# Reading a Helical Minibinder Against a Nucleotidyltransferase-like Protein

The target is a nucleotidyltransferase-like protein, and the sequence shown may be a single domain of it.

Target sequence: MPKQIDEALRMTGPVLSGRFDGYSFAFAAGSIIRGEGTENSDIDLVVVFEKLDRAWRESFVENGLPFEAFVHDLETLNWFFERDLNSGHPLIVHMVASGRIIGPGKENGRAWQSHAAQLLEDGPPELAGQELDALRYQITDLLDDLRGERSGAEIRAIASQLYQPLADLILLGRGTWSGKGKWIPRLLKQLDNELFETFDLGFKRAAEGRAEELYRLTDAELARKGGRYFDGDRREAPLDARKTSAVPGRSR

Starting binder, 65 residues: MTYDASDLSDDDEELERFLAQFIRDFRAAGFTADQIFQEFFRQFRQGNSAFYRKLLRIFLRLLYR

Structure prediction before any mutation:
Amino acid sequence: MPKQIDEALRMTGPVLSGRFDGYSFAFAAGSIIRGEGTENSDIDLVVVFEKLDRAWRESFVENGLPFEAFVHDLETLNWFFERDLNSGHPLIVHMVASGRIIGPGKENGRAWQSHAAQLLEDGPPELAGQELDALRYQITDLLDDLRGERSGAEIRAIASQLYQPLADLILLGRGTWSGKGKWIPRLLKQLDNELFETFDLGFKRAAEGRAEELYRLTDAELARKGGRYFDGDRREAPLDARKTSAVPGRSR
Amino acid sequence: MTYDASDLSDDDEELERFLAQFIRDFRAAGFTADQIFQEFFRQFRQGNSAFYRKLLRIFLRLLYR
């Protein structure tokens, strides 16, 4: 039984009561809660109130332990759920699904956790239409940049910008959730270890100033989803660029 | 009480009337907001359906107004 998890959970209740008085339920998540924590890990909190004027995010240290709190009511929580689903990166959805439920409103916490778990099980929205074309356009741009006579420094810069959208094309293009940062290699390995090895080699070689492996992989992955996309591309600006109201979605 | 959403159109006004009635019926039966929310999930949850997610968005707005 991991003593670190029990100690972290014991500390979290008082933190919630002290900083977020009146909360209904919360989810404690992150690497410590999953038993993967290090001495530098923080605790992620999704804190849910019955009603708020707005959602917010704050970071703090309590008793030497760092916390990252995402504070919502049910309406704003659902808004961020929708944003996660549309992006294909289920950050808050995953925290709710995998978190430990704390607080007096545990029945509602369980209902939200079950909802989040079902959303993860169902998989991302299909990568198609304008969303796919936008991703293909972005990746095509970077692939063309990678082709020229580039210095090692320029190759590394281009590769750094390519890492996330290429991972999204691979993962979402195969109907699986994408992620950010350290989750990308983990998700790719779960999807297809041989593909993960090719992906990792491409970026390792790009770091050394050698673009061929990354270029070949990127070109092949674009070909799976209709090939390079440049001619005939048309994008409309989001309506909220003209107004202040917004609905969550995939936009740049 | 059991409600059938299969006959509903994608019209926001129709969905709003349906959900308002759902909420009123359960409030009249003595259910708390939390219990009404749980009933909503029990009766209407369907994966990543765009219709279900629209229904949830409208429902949450009405439940806590």
């Amino acid at each position: 039984m991991p003593k670190q998890i029990d100690e972290a959970l014991r500390m979290t209740g008082p933190v919630l009561s002290g900083r977020f008085d009146g909360y209904s339920f919360a989810f404690a998540a992150g690497s410590i809660i999953r038993g993967e924590g290090t001495e530098n890990s923080d605790i992620d909190l999704v804190v849910v109130f019955e009603k708020l004027d707005r959602a917010w995010r704050e970071s703090f240290v309590e008793n030497g332990l760092p916390f990252e709190a995402f504070v919502h009511d049910l309406e704003t929580l659902n808004w961020f759920f929708e944003r996660d689903l549309n992006s294909g990166h289920p950050l808050i959805v995953h925290m709710v699904a995998s978190g430990r439920i704390i607080g007096p409103g545990k029945e509602n916490g369980r209902a939200w956790q079950s909802h989040a778990a079902q959303l993860l099980e169902d998989g991302p929205p299909e990568l198609a239409g304008q969303e796919l074309d936008a991703l293909r356009y972005q990746i095509t741009d970077l692939l063309d940049d990678l082709r020229g006579e580039r210095s090692g420094a320029e190759i590394r810069a281009i590769a750094s910008q390519l890492y996330q959208p290429l991972a999204d094309l691979i993962l979402l293009g195969r109907g699986t959730w994408s992620g950010k940062g350290k989750w990308i290699p983990r998700l790719l390995k779960q999807l297809d270890n041989e593909l993960f090895e090719t992906f990792d080699l491409g970026f390792k070689r790009a770091a050394e100033g050698r673009a061929e492996e990354l270029y070949r992989l990127t070109d092949a992955e674009l070909a799976r989803k209709g090939g390079r996309y440049f001619d005939g591309d048309r994008r409309e600006a989001p309506l909220d660029a003209r107004k202040t109201s917004a609905v969550p979605g995939r936009s740049r | 009480m059991t409600y059938d959403a299969s006959d509903l159109s994608d019209d926001d006004e129709e969905l709003e009337r349906f959900l308002a009635q759902f909420i009123r019926d359960f409030r009249a039966a003595g259910f708390t907001a939390d219990q009404i929310f749980q009933e909503f999930f029990r009766q209407f949850r369907q994966g990543n359906s765009a219709f279900y997610r629209k229904l949830l968005r409208i429902f949450l707005r009405l439940l806590y107004r």

Both the structures and the binding effects described here are computed predictions; nothing was measured in the laboratory.

## 1. D to S at position 34

The first variant carries one mutation in the binder's helix 2. In the template, the starting design, D34 hydrogen-bonds to the target's N108 and rests against it.

Annotation for D to S at position 34: predicted affinity-neutral. The template stays as it was.

S34 still lies against N108, and its side chain now hydrogen-bonds to that residue's backbone. Serine is also small and polar, which probably explains why so little changes.

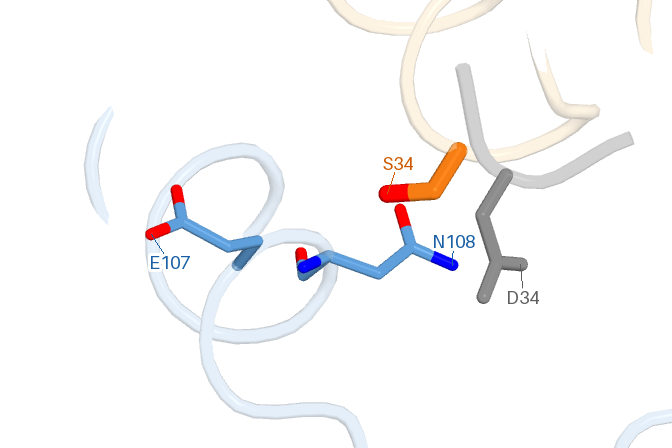
D to S at binder position 34, near target residues E107 and N108, with the old side chain in gray, the new one in orange and the target's residues in blue. These views use one predicted model apiece and draw its polar contacts as dashes; the text goes by what most predictions agree on, which may be fewer bonds.

## 2. L to H at position 56 and R to V at position 57

Both mutations fall in helix 3 of the binder. L56 sits against the target's N78, while its neighbor R57 only grazes that same residue.

The modeled complex suggests that this pair, versus the template, loosens binding to the target. The template is kept.

Neither new side chain is placed with confidence, so the model offers no reliable new contacts. Histidine is more polar than leucine and may suit the spot beside N78 less well, but the two mutations came together and their effects cannot be separated here.

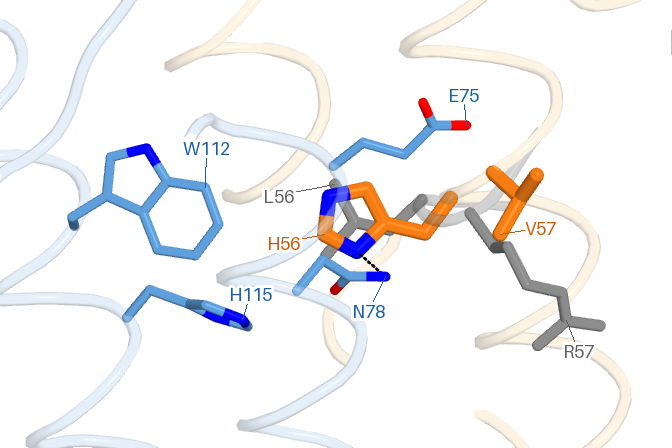
L to H at position 56 and R to V at position 57, shown with target residues E75, N78, W112 and H115.

## 3. Q to L at position 38 and Y to R at position 64

Q38, in helix 2, makes only slight contact with the target's E107 and N108. Y64, near the end of helix 3, lies against E50 and L74.

With these two mutations, this binder is predicted to grip the target far better. The variant becomes the new template.

L38 now sits firmly against E107 and N108. R64 forms salt bridges with D73 and E75, hydrogen-bonds to the backbone of L52 and lies along K51. L60 also gains contact with E75, while D34 and N48 each lose a hydrogen bond. Positive arginine facing two acidic residues is a likely contributor, though the pair does not show how much each mutation adds.

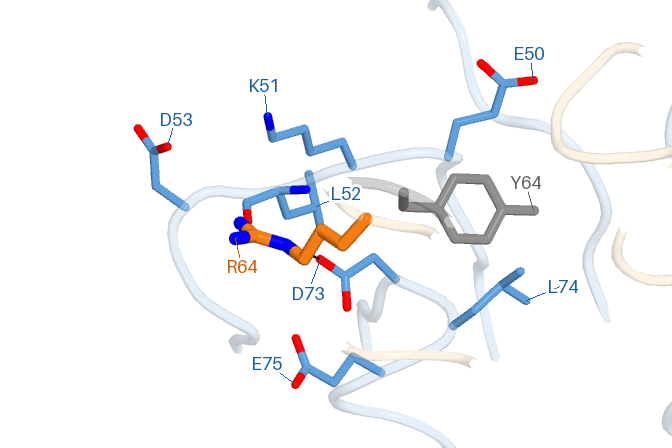
Y to R at position 64, with the surrounding target residues E50, K51, L52, D53, D73, L74 and E75.

## 4. D to S at position 34 and S to R at position 49

The first of these mutations returns in a new setting. In the current template, D34 rests against N108 but also lies near the target's E50, another negative charge. S49, at the start of helix 3, has no steady contact with the target.

The variant with both mutations is predicted to engage the target more strongly than the template does. It becomes the new template.

S34 hydrogen-bonds to E50, and its backbone hydrogen-bonds to N108. R49 reaches Q118 and L119 and forms a salt bridge with D122. That new charge pairing probably helps, but relief of the repulsion at E50 may help too, and the pair leaves the shares open.

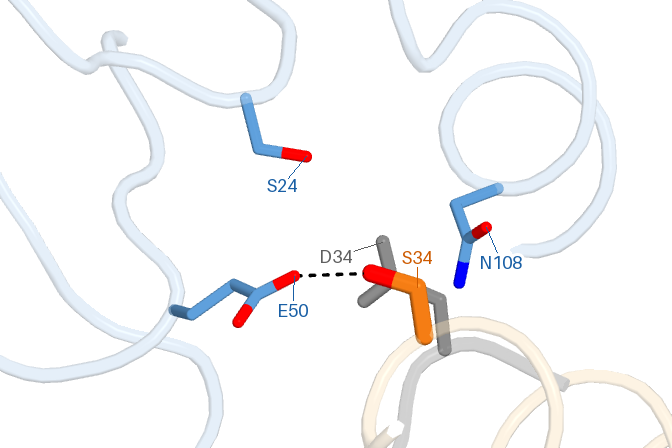
D to S at position 34, with target residues S24, E50 and N108.

## 5. S to P at position 34 and R to S at position 49

This variant changes the same two positions again. S34 holds E50 through its side chain and N108 through its backbone; R49 contacts Q118 and L119 and pairs with D122.

Flagging S to P at position 34 with R to S at position 49: probably much looser than the template, by prediction. The template is unchanged.

P34 lies against E50 and keeps the backbone hydrogen bond to N108, but the side-chain hydrogen bond is gone. S49 has no lasting contact with the target. F41 and R53 pick up some packing, evidently not enough to compensate. Serine carries no charge to pair with D122, a plausible part of the loss, though proline's share is unknown.

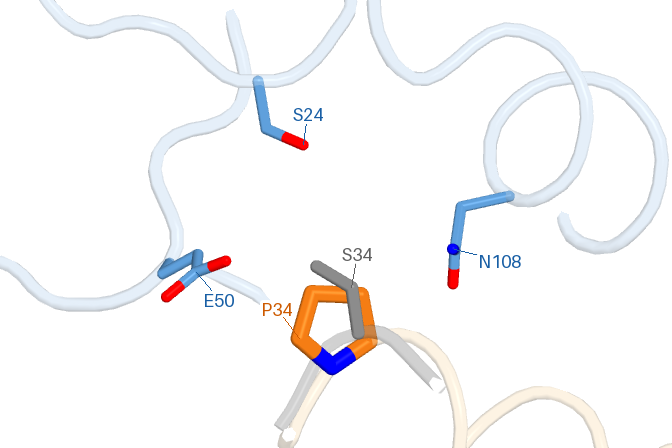
S to P at position 34, beside target residues S24, E50 and N108.

## 6. S to D at position 34 and R to P at position 57

S34 again starts with its hydrogen bonds to E50 and N108. R57, in the middle of helix 3, makes only a light contact with N78.

Annotation for S to D at position 34 with R to P at position 57: predicted strongly affinity-reducing. The template remains in place.

D34 contacts and hydrogen-bonds to N108 but brings its negative charge close to E50. P57 touches N78 as lightly as arginine did, so direct contacts at 57 do not explain the size of the drop. Proline tends to disrupt the middle of a helix, which may be the larger problem, but neither mutation was tested alone on this template.

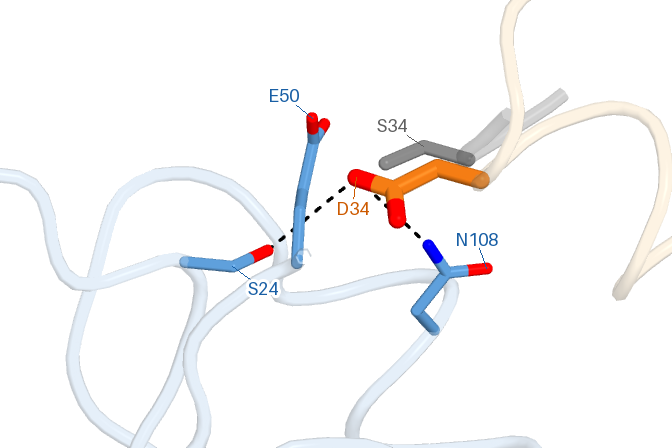
S to D at position 34, with target residues S24, E50 and N108.

## 7. R to T at position 53 and R to M at position 64

Two arginines of helix 3 are replaced. R53 forms a salt bridge with the target's E82 and leans on L119. R64 pairs with D73, hydrogen-bonds to the backbone of L52, and contacts K51 and E75.

The modeled complex suggests that this pair, versus the template, loosens binding to the target. The template stands.

T53 still touches E82, and M64 lies across K51, D73, L74 and E75, so plenty of packing survives. The salt bridges at both positions do not. Elsewhere, R49 exchanges its salt bridge with D122 for hydrogen bonds to the backbones of L119 and G123. Losing positive charge opposite acidic residues is the likely cost, shared in unknown proportion.

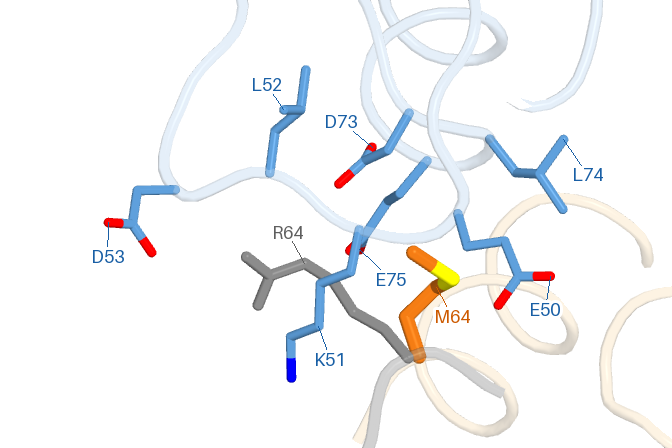
R to M at position 64, with target residues E50, K51, L52, D53, D73, L74 and E75.

## 8. L to E at position 38 and R to W at position 61

L38 rests against E107 and N108. R61, in helix 3, only skims E75.

With these mutations, this binder is predicted to grip the target far worse. The template carries on unchanged.

E38 loses its packing and sits near E107, which carries the same negative charge. W61 makes no more of E75 than arginine did. L60 also loses its contact with E75. Repulsion between E38 and E107 is a reasonable suspect, but the tryptophan cannot be cleared.

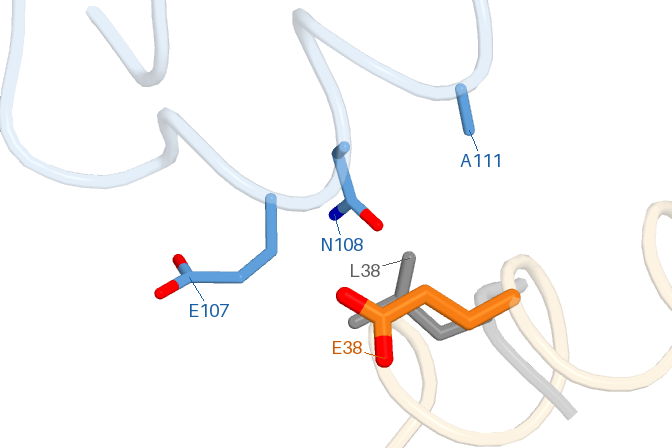
L to E at position 38, with target residues E107, N108 and A111.

## 9. L to T at position 56

A single mutation returns to position 56 in helix 3, where L56 now contacts both N78 and H115 of the target.

The variant with T at position 56 is predicted to engage the target much less strongly than the template does. The template is retained.

T56 is not placed with confidence, so its contacts cannot be read. Threonine is smaller and more polar than leucine, and probably fills this part of the interface less well.

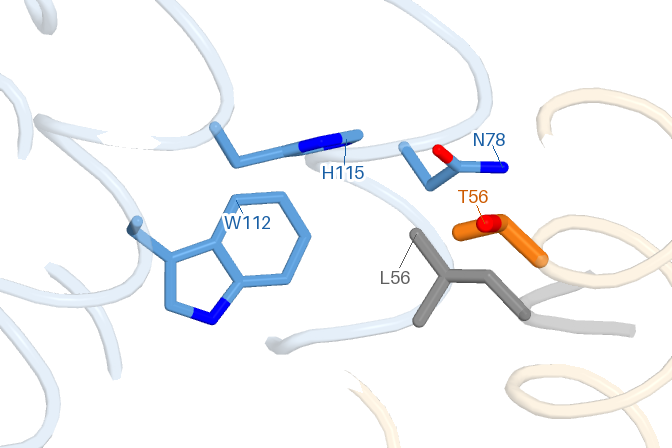
L to T at position 56, near target residues N78, W112 and H115.

## 10. S to T at position 34 and Y to F at position 52

S34 hydrogen-bonds to E50 and, through its backbone, to N108. Y52, in helix 3, lies against the target's H115.

Flagging S to T at position 34 with Y to F at position 52: probably indistinguishable from the template, by prediction. The template does not change.

T34 keeps only faint contact with E50 and N108. F52 still rests on H115, and F41 joins it there. The weaker contact at 34 may offset a benefit elsewhere, but this pair alone cannot show that.

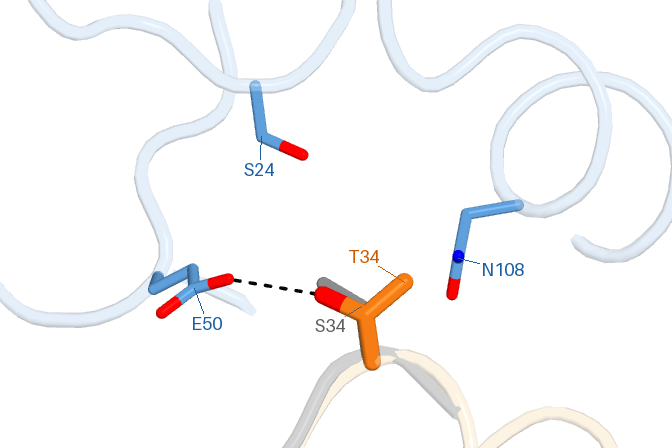
S to T at position 34, with target residues S24, E50 and N108.

## 11. R to M at position 61 and R to M at position 64

Two more helix 3 arginines become methionine. R61 has only marginal contact with E75, whereas R64 has its salt bridge with D73, its hydrogen bond to the backbone of L52, and packing on K51 and E75.

Annotation for R to M at positions 61 and 64: predicted strongly affinity-reducing. The template holds.

M61 touches E75 as slightly as before. M64 keeps contact with K51 and D73 but loses the polar links, and L60 drops its contact with E75. Methionine has no charge to offer D73, a likely part of the loss.

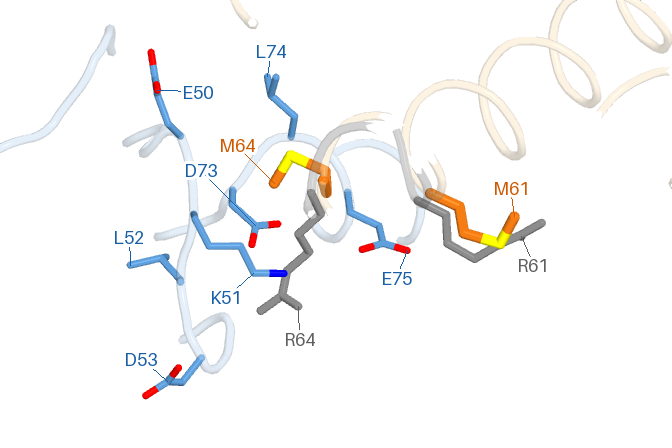
R to M at positions 61 and 64, with target residues E50, K51, L52, D53, D73, L74 and E75.

## 12. Y to T at position 52 and L to W at position 60

Y52 covers H115. L60, further along helix 3, is a hub of the interface, touching L74, E75, N78 and W112 of the target.

The modeled complex suggests that this pair, versus the template, greatly loosens binding to the target. The template is kept.

Neither new side chain has a trustworthy position. Tryptophan is much bulkier than leucine and may not fit among so many neighbors, while threonine lacks tyrosine's ring. The combination does not say which matters more.

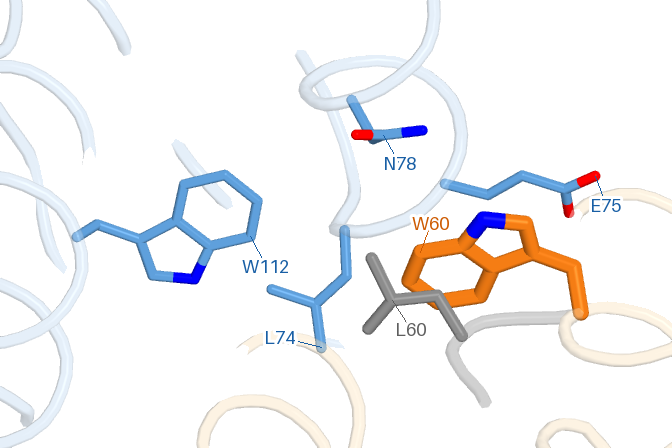
L to W at position 60, with target residues L74, E75, N78 and W112.

## 13. L to K at position 60

Position 60 now changes alone, starting from the same leucine and its four target neighbors.

With K at position 60, this binder is predicted to grip the target far worse. The template stays.

The model does not settle on a position for K60. Lysine's charge is probably costly to bury beside L74 and W112, where leucine's greasy side chain is at home.

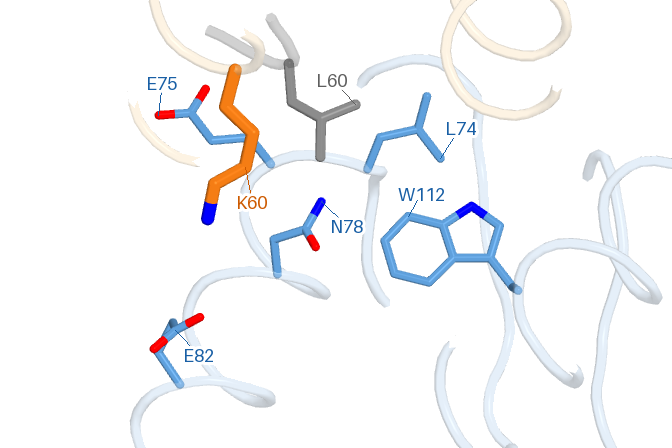
L to K at position 60, with target residues L74, E75, N78, E82 and W112.

## 14. F to Q at position 37 and L to E at position 56

F37, in helix 2, lies against the target's W112. L56, across in helix 3, contacts N78 and H115.

The variant with both mutations is predicted to engage the target much less strongly than the template does. The template is unchanged.

Neither replacement is confidently placed. Both swap a hydrophobic side chain for a polar or charged one, which likely weakens the packing, though the contribution of F37 is not isolated.

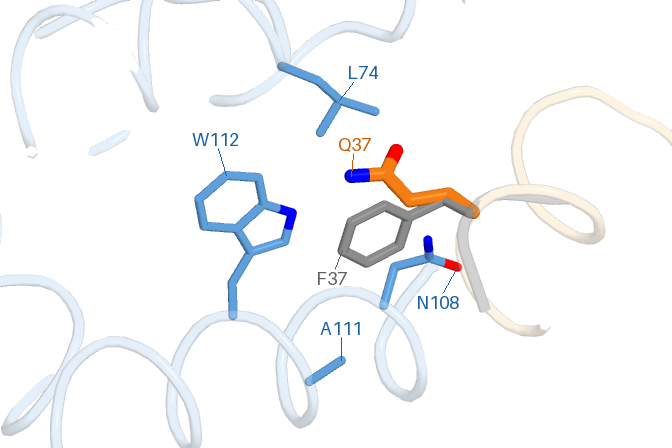
F to Q at position 37, laid onto the earlier design's pose, with target residues L74, N108, A111 and W112.

## 15. R to A at position 53

R53 in helix 3 changes alone. It holds a salt bridge with E82 and contacts L119.

Flagging R to A at position 53: probably looser than the template, by prediction. The template remains.

A53 has just a trace of contact with E82. F37 and F41 gain packing on L74 and H115, but R49 loses its salt bridge with D122. Alanine is short and uncharged, so it cannot replace the pairing with E82, the likeliest source of the loss.

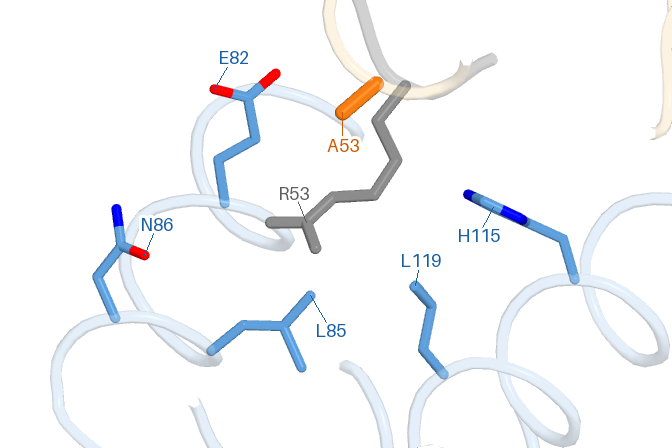
R to A at position 53, with target residues E82, L85, N86, H115 and L119.

## 16. L to Q at position 56

Position 56 is tried once more by itself, with L56 again lying against N78 and H115.

Annotation for L to Q at position 56: predicted strongly affinity-reducing. The template is retained.

Q56 has no dependable placement. Glutamine is not much different from leucine in size, so its polarity is the more likely difficulty.

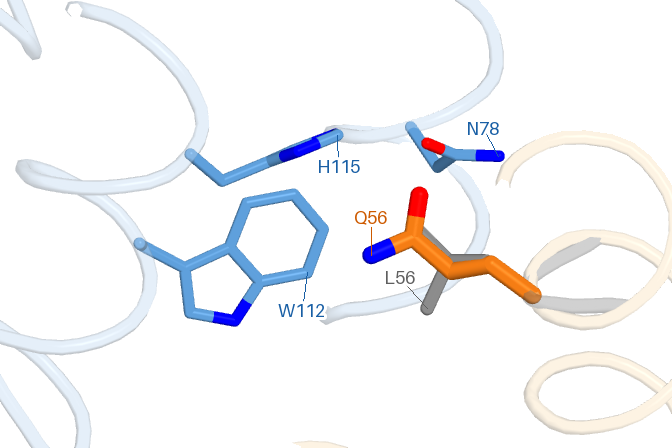
L to Q at position 56, laid onto the earlier design's pose, with target residues N78, W112 and H115.

## 17. Y to F at position 52

This mutation appeared earlier beside a change at position 34; here it stands alone. Y52 rests on H115 with no hydrogen bond to the target.

The modeled complex suggests that Y to F at position 52, versus the template, tightens binding to the target. This variant becomes the new template.

F52 keeps the contact with H115, F41 now reaches H115 too, and R49 adds packing on D122. The ring seems to be what matters, and shedding an unused polar hydroxyl probably helps.

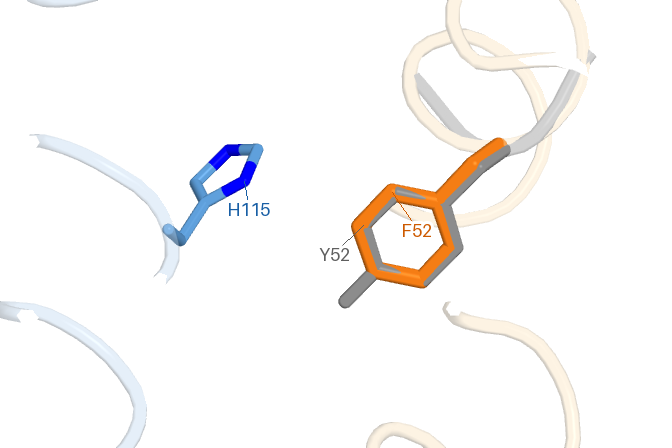
Y to F at position 52, beside target residue H115.

## The final design

The last variant is the best overall, and its binding is predicted to be far stronger than the starting design's. It differs from the start by S34, L38, R49, F52 and R64.

Final binder: MTYDASDLSDDDEELERFLAQFIRDFRAAGFTASQIFLEFFRQFRQGNRAFFRKLLRIFLRLLRR

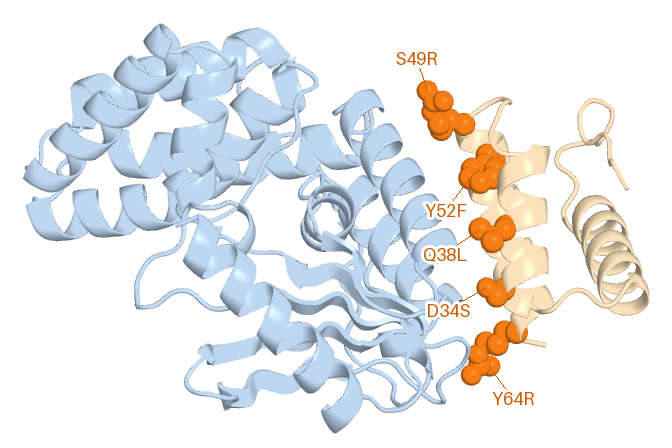
The whole final complex, with the target in pale blue, the binder in pale orange and the side chains that differ from the start as orange spheres.

## What this target wants from a binder

The predictions favor a hydrophobic core flanked by positive charge. At the core, leucine is the best choice seen at positions 56 and 60. Threonine and glutamine at 56, and lysine at 60, each cost a great deal on their own; histidine and glutamate at 56 and tryptophan at 60 also accompanied losses, but only in pairs. Keep an aromatic residue at 52, preferably phenylalanine, to cover H115. F37 and F41 contact W112 and the A111–H115 stretch, and are sensible to keep, although F37 was changed only in company and F41 never.

Around that core, arginine suits the acidic residues of the target: R53 faces E82, R49 faces D122, and R64 faces D73 and E75. Only the value of R53 was isolated; the case for the other two rests on paired mutations that agree.

At the edge near E50 and N108, small, polar serine is a good choice for position 34. Aspartate was neutral there at first, so its later poor showing alongside a proline is weak evidence against it. Threonine may be slightly unfavorable, since F52 did better without it. Leucine looks preferable to glutamate at 38, near E107, again from paired evidence.

What to avoid, then, is polar or charged side chains in the leucine core, the loss of arginines that face acidic residues and, more tentatively, negative charge near E107 and proline in the middle of helix 3.